Designing an antibody against a DUF3806 domain

Our target is a DUF3806 domain-containing protein from an Acidobacteriota bacterium, and the sequence may cover just one domain of it. Every structure and binding effect we discuss is inferred by computation rather than observed.

The target sequence: MNQLKAIEENAELVINGVGRMCGVQLDYDEKSVEWLDGYIKRNRKDFDEKTVEKMTNILGSFLGECIRRNFGGEWKISENGFGIIFDSKNAVYPFAKTEKHLRNGSEDSIVGLYKMIPVVFNK

The starting antibody Fv, with its heavy and light variable domains: VH: DVQLQESGPSLVKPSQTLSLTCSVTGDSIRKGPRSWIRKFPGNRLEYMGFVTYTGNARYNPSLKSRISITRDTSKNQYYLDLNSVTTEDTATYYCANHNSDYWGQGTLVTVSA VL: DIVLTQSPATLSVTPGNSVSLSCRASQSVDDFLHWYQQKSHESPRLLIKYATPLESGIPSRFSGSGSGTDFTLSINSVETEDFGMYFCQQKQNRISTFGGGTKLEIK

The two are predicted to dock like this:
Amino acid sequence: MNQLKAIEENAELVINGVGRMCGVQLDYDEKSVEWLDGYIKRNRKDFDEKTVEKMTNILGSFLGECIRRNFGGEWKISENGFGIIFDSKNAVYPFAKTEKHLRNGSEDSIVGLYKMIPVVFNK
Amino acid sequence: DVQLQESGPSLVKPSQTLSLTCSVTGDSIRKGPRSWIRKFPGNRLEYMGFVTYTGNARYNPSLKSRISITRDTSKNQYYLDLNSVTTEDTATYYCANHNSDYWGQGTLVTVSA
Amino acid sequence: DIVLTQSPATLSVTPGNSVSLSCRASQSVDDFLHWYQQKSHESPRLLIKYATPLESGIPSRFSGSGSGTDFTLSINSVETEDFGMYFCQQKQNRISTFGGGTKLEIK
Repeated sequence: MNQLKAIEENAELVINGVGRMCGVQLDYDEKSVEWLDGYIKRNRKDFDEKTVEKMTNILGSFLGECIRRNFGGEWKISENGFGIIFDSKNAVYPFAKTEKHLRNGSEDSIVGLYKMIPVVFNK
Repeated sequence: DVQLQESGPSLVKPSQTLSLTCSVTGDSIRKGPRSWIRKFPGNRLEYMGFVTYTGNARYNPSLKSRISITRDTSKNQYYLDLNSVTTEDTATYYCANHNSDYWGQGTLVTVSA
Repeated sequence: DIVLTQSPATLSVTPGNSVSLSCRASQSVDDFLHWYQQKSHESPRLLIKYATPLESGIPSRFSGSGSGTDFTLSINSVETEDFGMYFCQQKQNRISTFGGGTKLEIK
């Protein structure tokens, strides 16, 4: 299975599925990551385990594609897991971060990860 | 099929601005950063820089004061402007996607009086 | 800047024989090293990303090895379509650099 194709399709589900259901126009940008951060905050406590797993895949794909498209990097399997690798020193792990946000709340905010990249990685 | 095609002048005079366009078909430039790379006579490759989907750009420090890379997502195109050229800027210019797995055909630009 | 030194500059080989091309980095790039082939009048073609994995569609006679500072591209049983230029590229830095290339030519 082409894992990158699946990621792209899952990311489009955020725009065409979650966005349409909620009546909001989403794109691969910071404003949409902020909207999704709020979406998780409003809904996460109502998600069962099956929904958390599904949303991790869908929202993690979207977060990763926002990052890759706007700051660069490449999806890669590394010793630290599957993530967006910018260089030998700088990587992020959107699926892991999204799952933590869904399970733990705002202390693991996806928008926090997104906003740190241009500041910390100088991207 | 993904295709990238460079277009622009083949001859530019010293001190002028070299302007090139990359037209992309079969893929959307909203899918990631887009690069310019040049190959000098003698087969030396130089990575010039890239522009992201939202318009942020990063440049090779050797070119930073002279280079601008921009894009127009509605036209599915991105652009290279290189100011104040000299004969040392004579090269074949390529556009490529971020992962460098798709390259344009290349266009030779000669800088000569 | 990270300097990549490729050797030899030119490598002459009879088809059917095997060759190895060297790329040495001035400092560690871990596995962030890519290999390209460029034949006359063609654009570069990506062969290997991240030191060892072959890209889709690349013949299995190509292989990559190494990490850190010393990298090798090997071609087992060179075929006539393999002649041309070979470049390494590091992507450890935001702005990457290329090696000077090795010309693979018929003996």

Numbering runs sequentially along each chain. The site on the target includes the helical residues Glu8, Glu12 and Arg68 to Phe71, the strand residues Glu74, Lys76 and Ile85 to Asp87, and loop residues such as Asp27, Tyr28, Gly72, Ser88, Asn122 and Lys123. We compare each mutant with the parent, meaning the best design so far.

We begin with heavy N99Y in CDR-H3, whose predicted effect on binding is detrimental. Heavy Asn99 only grazes target Glu74. With tyrosine there, the complex cannot be modelled reliably, so we have no new contacts to explain the decline. We keep the starting design.

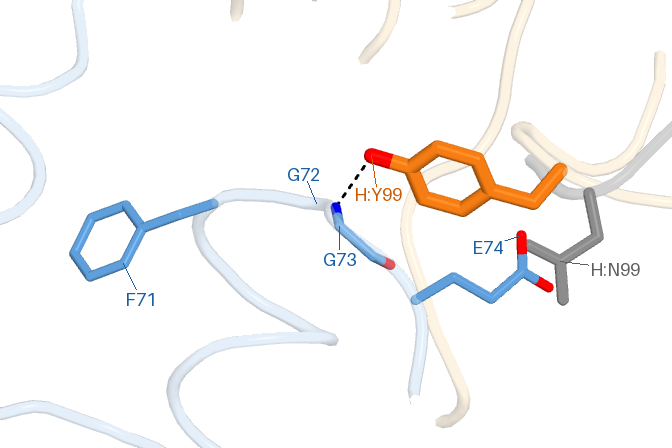
Heavy N99Y near target Phe71 to Glu74, with the old side chain gray, the new one orange and target residues blue. These views use one predicted model apiece and draw its polar contacts as dashes; only those that persist from model to model count as bonds in the text.

The mutant combining heavy R58Q and light R94V should bind the target less avidly than the parent. Heavy Arg58, in CDR-H2, lies against target Lys123 and hydrogen-bonds to its backbone, while light Arg94, in CDR-L3, bonds to the backbone of target Asn122. Shorter side chains may not reach that far, but the mutant's placement is uncertain and we cannot separate the two replacements. Neither is kept.

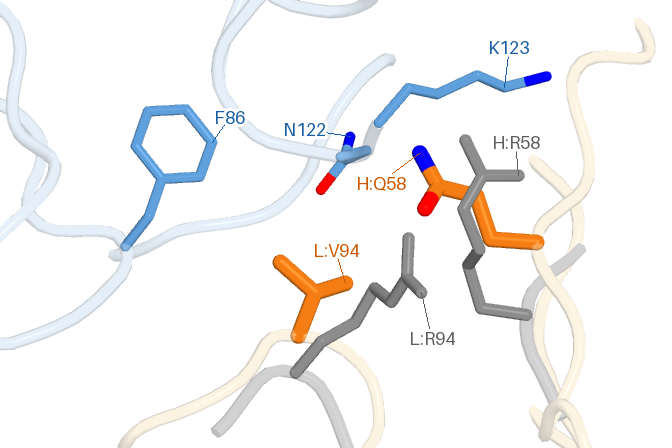
Heavy R58Q and light R94V near target Phe86, Asn122 and Lys123.

Next come heavy N99E and light Q92E, together predicted to be favorable for binding. Heavy Glu99 rests against target Glu74 and forms a salt bridge with target Arg68, which neutral asparagine could not do. In CDR-L3, light Glu92 retains glutamine's hydrogen bond to target Ser88 and adds bonds to that residue's backbone and to target Lys123. These gains plausibly outweigh its nearness to the negative target Asp87 and the loss of packing between light Tyr50 and target Glu74. The credit belongs to the pair, and this mutant becomes the parent.

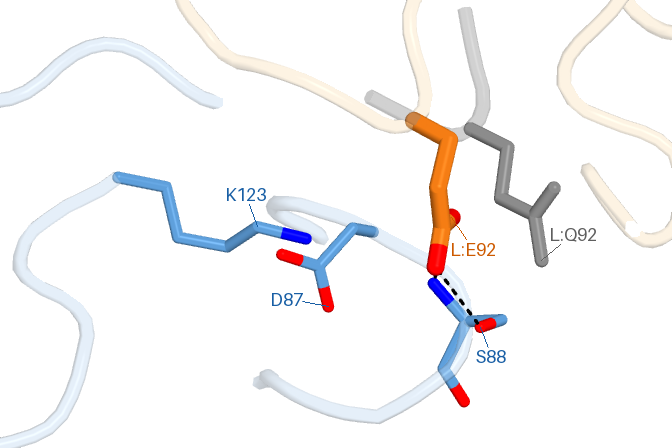
Light Q92E with target Asp87, Ser88 and Lys123.

The heavy K31D variant, set against that parent, is predicted to be a much weaker binder. Heavy Lys31, in CDR-H1, makes a salt bridge with target Glu8, hydrogen-bonds through its backbone to target Arg68 and leans on target Arg69. The mutant yields no trustworthy arrangement, though trading a long positive side chain for a short negative one beside a glutamate is a likely cause. The lysine stays.

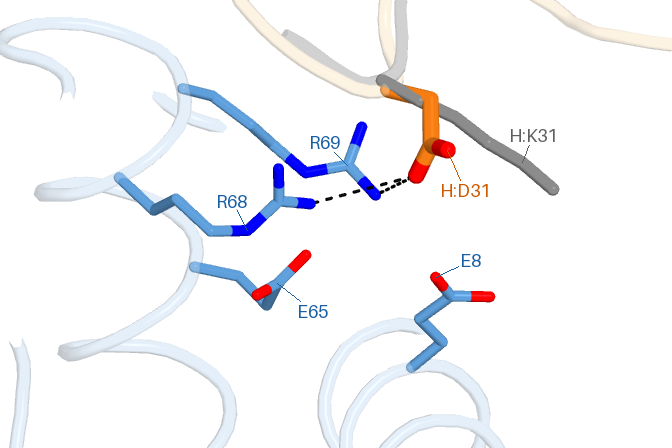
Heavy K31D with target Glu8, Glu65, Arg68 and Arg69.

With heavy H98Y, in CDR-H3, the binder appears in the model to bind the target far more tightly. Heavy His98 sits on target Gly72 and hydrogen-bonds to the backbone of target Gly73. Tyrosine keeps the first contact but loses the second, and light Arg94 stops packing against target Lys123. A larger ring might cover the exposed backbone at a glycine better, but the contacts themselves do not explain the gain. We carry heavy Tyr98 forward.

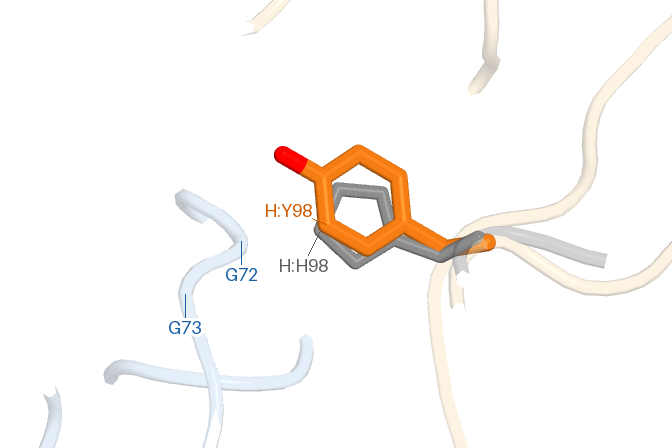
Heavy H98Y with target Gly72 and Gly73.

Now we make the replacement heavy R58Y, and the computed outcome for binding is essentially no change. The arginine's hydrogen bond to the backbone of target Lys123 disappears, and tyrosine merely brushes target Asn70 and Phe71. That bond therefore seems dispensable in this parent, which we leave as it is.

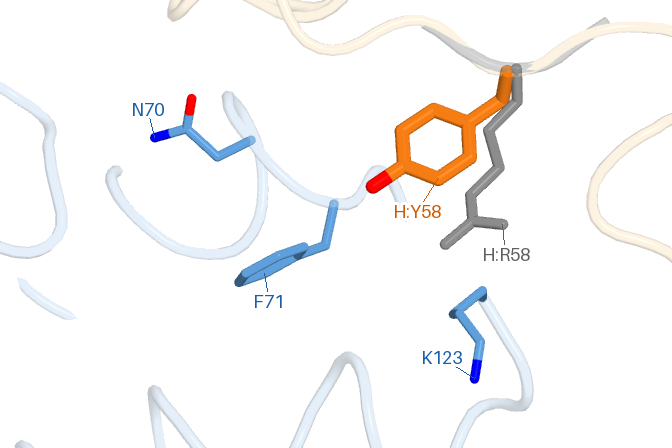
Heavy R58Y with target Asn70, Phe71 and Lys123.

The modelled effect of light D30A, in CDR-L1, is favorable. Light Asp30 presses against target Ser88, whereas alanine hardly reaches it, and elsewhere heavy Arg58 settles against target Lys123. The aspartate had no salt bridge, and a charge at an interface can cost more in lost hydration than it earns in contact. Removing it may be what helps, and this mutant is our new parent.

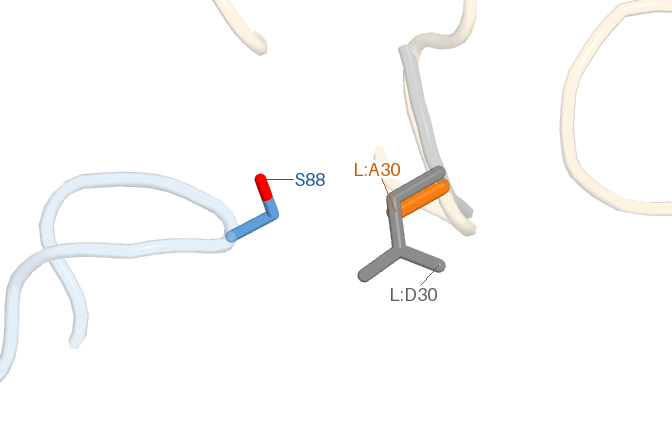
Light D30A with target Ser88.

The heavy S100Q mutant should bind the target about as well as the parent does. Neither serine nor glutamine makes a lasting contact with the target from this CDR-H3 position, so the extra length seems to have nothing to engage. We keep the serine.

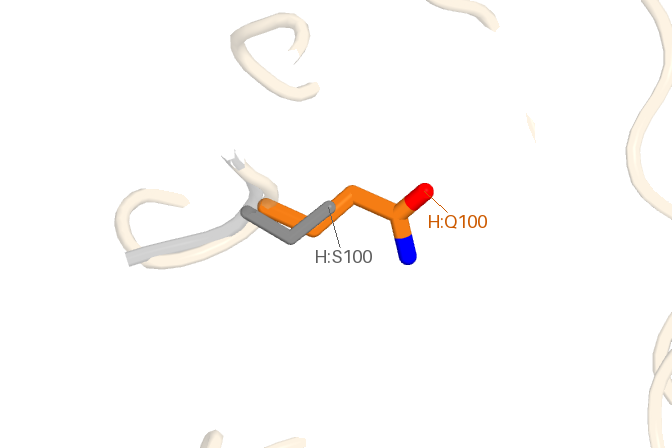
Heavy S100Q, with no target residue close enough to be drawn.

For light K49P, the prediction is unfavorable for binding. Light Lys49 belongs to the framework, yet it forms a salt bridge with target Glu74, and proline makes no stable contact in its place. The missing charge pair is a likely reason, although proline could also distort the backbone leading into CDR-L2. The parent stands.

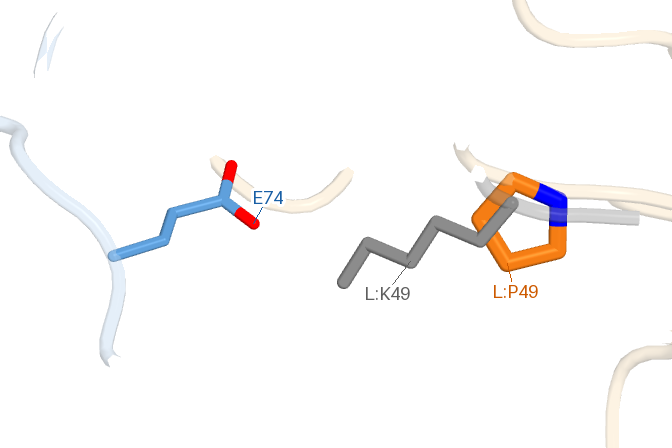
Light K49P with target Glu74.

Compared with the parent, the heavy T52N variant is expected to be a far weaker binder. Heavy Thr52, in CDR-H2, nestles against target Asn70. Asparagine does so too, and even adds a hydrogen bond to that residue's backbone. However, heavy Thr54 loses its packing on target Asn70, and heavy Lys31 its packing on target Glu8. The new bond may come at the price of the surrounding fit, and threonine remains.

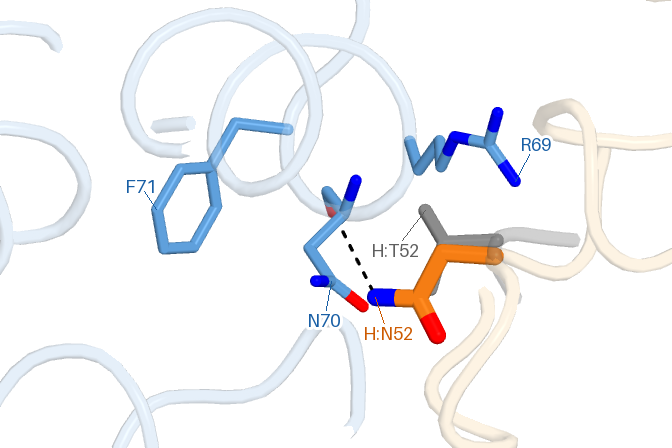
Heavy T52N with target Arg69, Asn70 and Phe71.

With heavy Y53E, the binder is predicted to hold the target less tightly. Heavy Tyr53, also in CDR-H2, hydrogen-bonds to target Asp27 and lies against both that residue and target Tyr28. Glutamate preserves the backbone-to-backbone bond with target Arg69 and packs there, but it gives up the ring's contacts and brings a negative charge close to target Asp27. Heavy Arg30 also loses its salt bridge to target Glu12, and heavy Thr54 loosens its hold on target Asn70. This acidic patch seems to suit a neutral aromatic group better, and we retain it.

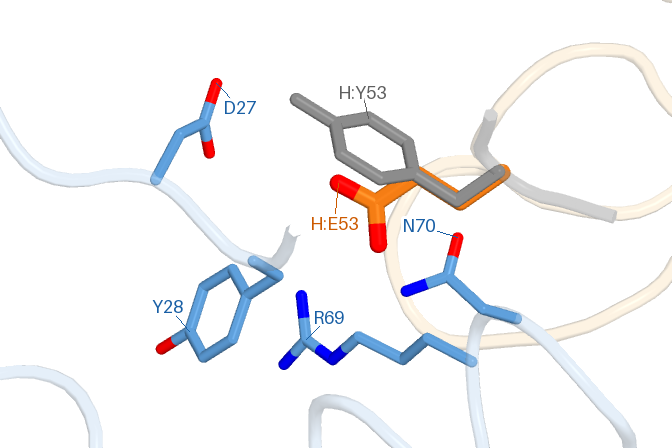
Heavy Y53E with target Asp27, Tyr28, Arg69 and Asn70.

We return to CDR-H1 with heavy K31E, and the computed outcome is a decline in binding. The backbone bond to target Arg68 survives, but the salt bridge with target Glu8 gives way to two negative charges side by side. Heavy Arg30 again loses target Glu12, and heavy Thr54 no longer packs on target Asn70. Glutamate fares less badly than aspartate did in an earlier parent, but both point to a preference for positive charge. The parent is unchanged.

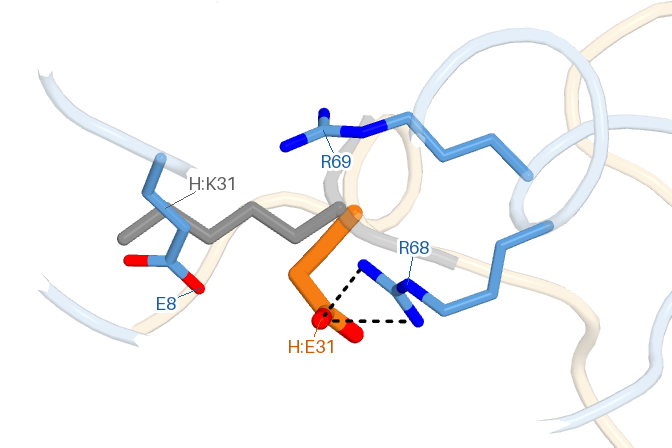
Heavy K31E with target Glu8, Arg68 and Arg69.

The predicted effect of heavy K31Y together with heavy E99Y is strongly detrimental. Heavy Tyr31 maintains the contacts with target Arg68 and Arg69 but abandons target Glu8. Heavy Tyr99 hydrogen-bonds to target Arg68 and the backbone of target Gly73, and packs against target Arg68 and Glu74. Both original salt bridges are gone, however, while heavy Arg58 lets go of target Lys123 and heavy Tyr98 of target Gly72. The new contacts apparently cannot make up for this. We cannot divide the blame, and neither replacement goes forward.

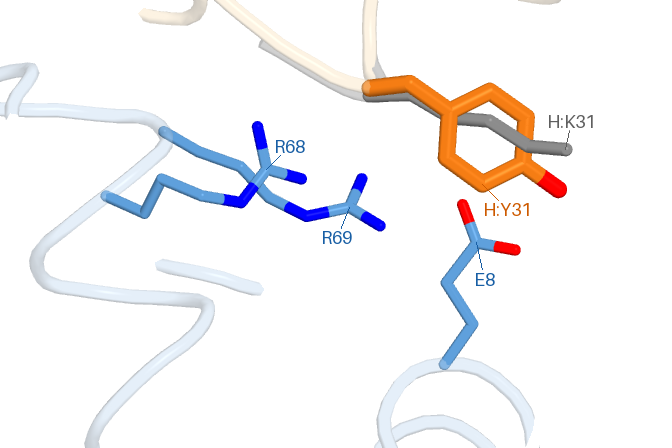
Heavy K31Y with target Glu8, Arg68 and Arg69.

The heavy P33R mutant should bind the target much less avidly than the parent. Heavy Pro33, in CDR-H1, rests on target Arg69. Arginine instead reaches target Phe71 and Gly72, hydrogen-bonding to the backbone of the former. Meanwhile heavy Arg30 loses its salt bridge to target Glu12, heavy Lys31 its packing on target Glu8, and heavy Tyr53 its backbone bond with target Arg69. Replacing a compact, rigid residue with a long one probably shifts its neighbors, so proline stays.

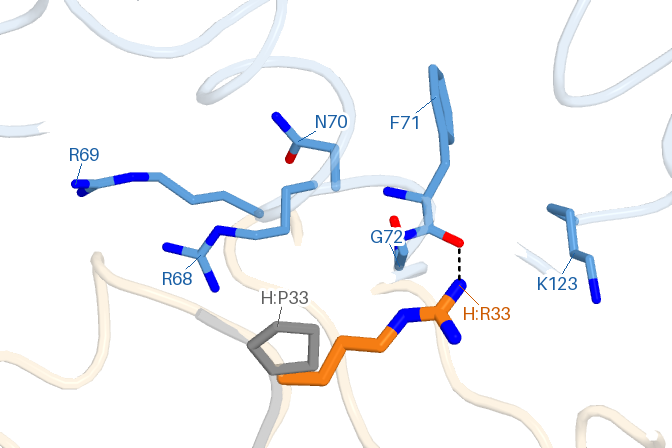
Heavy P33R with target Arg68 to Gly72 and Lys123.

The best design overall carries heavy H98Y and N99E with light D30A and Q92E. It is predicted to bind far better than the starting antibody, and its interface is modelled with confidence.

Its sequence: VH: DVQLQESGPSLVKPSQTLSLTCSVTGDSIRKGPRSWIRKFPGNRLEYMGFVTYTGNARYNPSLKSRISITRDTSKNQYYLDLNSVTTEDTATYYCANYESDYWGQGTLVTVSA VL: DIVLTQSPATLSVTPGNSVSLSCRASQSVADFLHWYQQKSHESPRLLIKYATPLESGIPSRFSGSGSGTDFTLSINSVETEDFGMYFCQQKENRISTFGGGTKLEIK

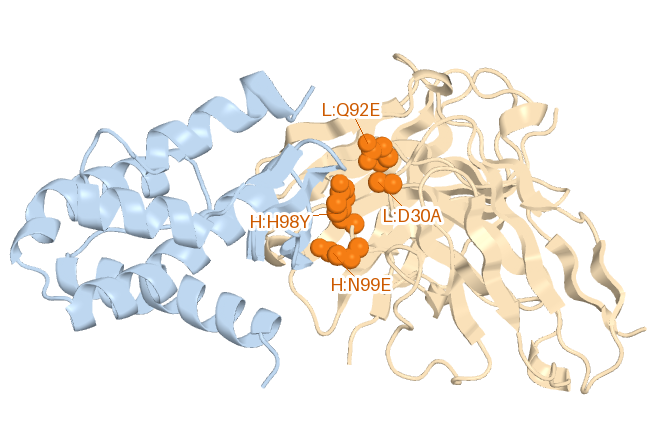
The final complex, with the target pale blue, the binder pale orange and side chains that differ from the start as orange spheres.

So what does this target want from a binder? The predictions favor positive side chains facing its glutamates: heavy Lys31 at target Glu8, and light Lys49 at target Glu74. They favor tyrosine at heavy 98, over target Gly72, and at heavy 53, against target Asp27 and Tyr28. They also favor compact heavy Pro33 and Thr52 beside target Arg69 and Asn70, and small, neutral alanine at light 30. Glutamates at heavy 99 and light 92, supported only as a pair, engage target Arg68 and Ser88.

Other contacts in the final model were never varied. Heavy Arg30 pairs with target Glu12 and Asp27, heavy Thr54 bonds to target Asn70, light Asp31 pairs with target Lys76, light Lys91 pairs with target Glu74, and light Phe32 covers target Ile85, Asp87 and Ser88. Heavy 58 and 100 each tolerate a replacement without predicted benefit.

The predictions argue against acidic residues at heavy 31 and 53, proline at light 49 and tyrosine at heavy 99. They also discourage replacements like heavy T52N and P33R, which gain a hydrogen bond while unsettling the contacts around it.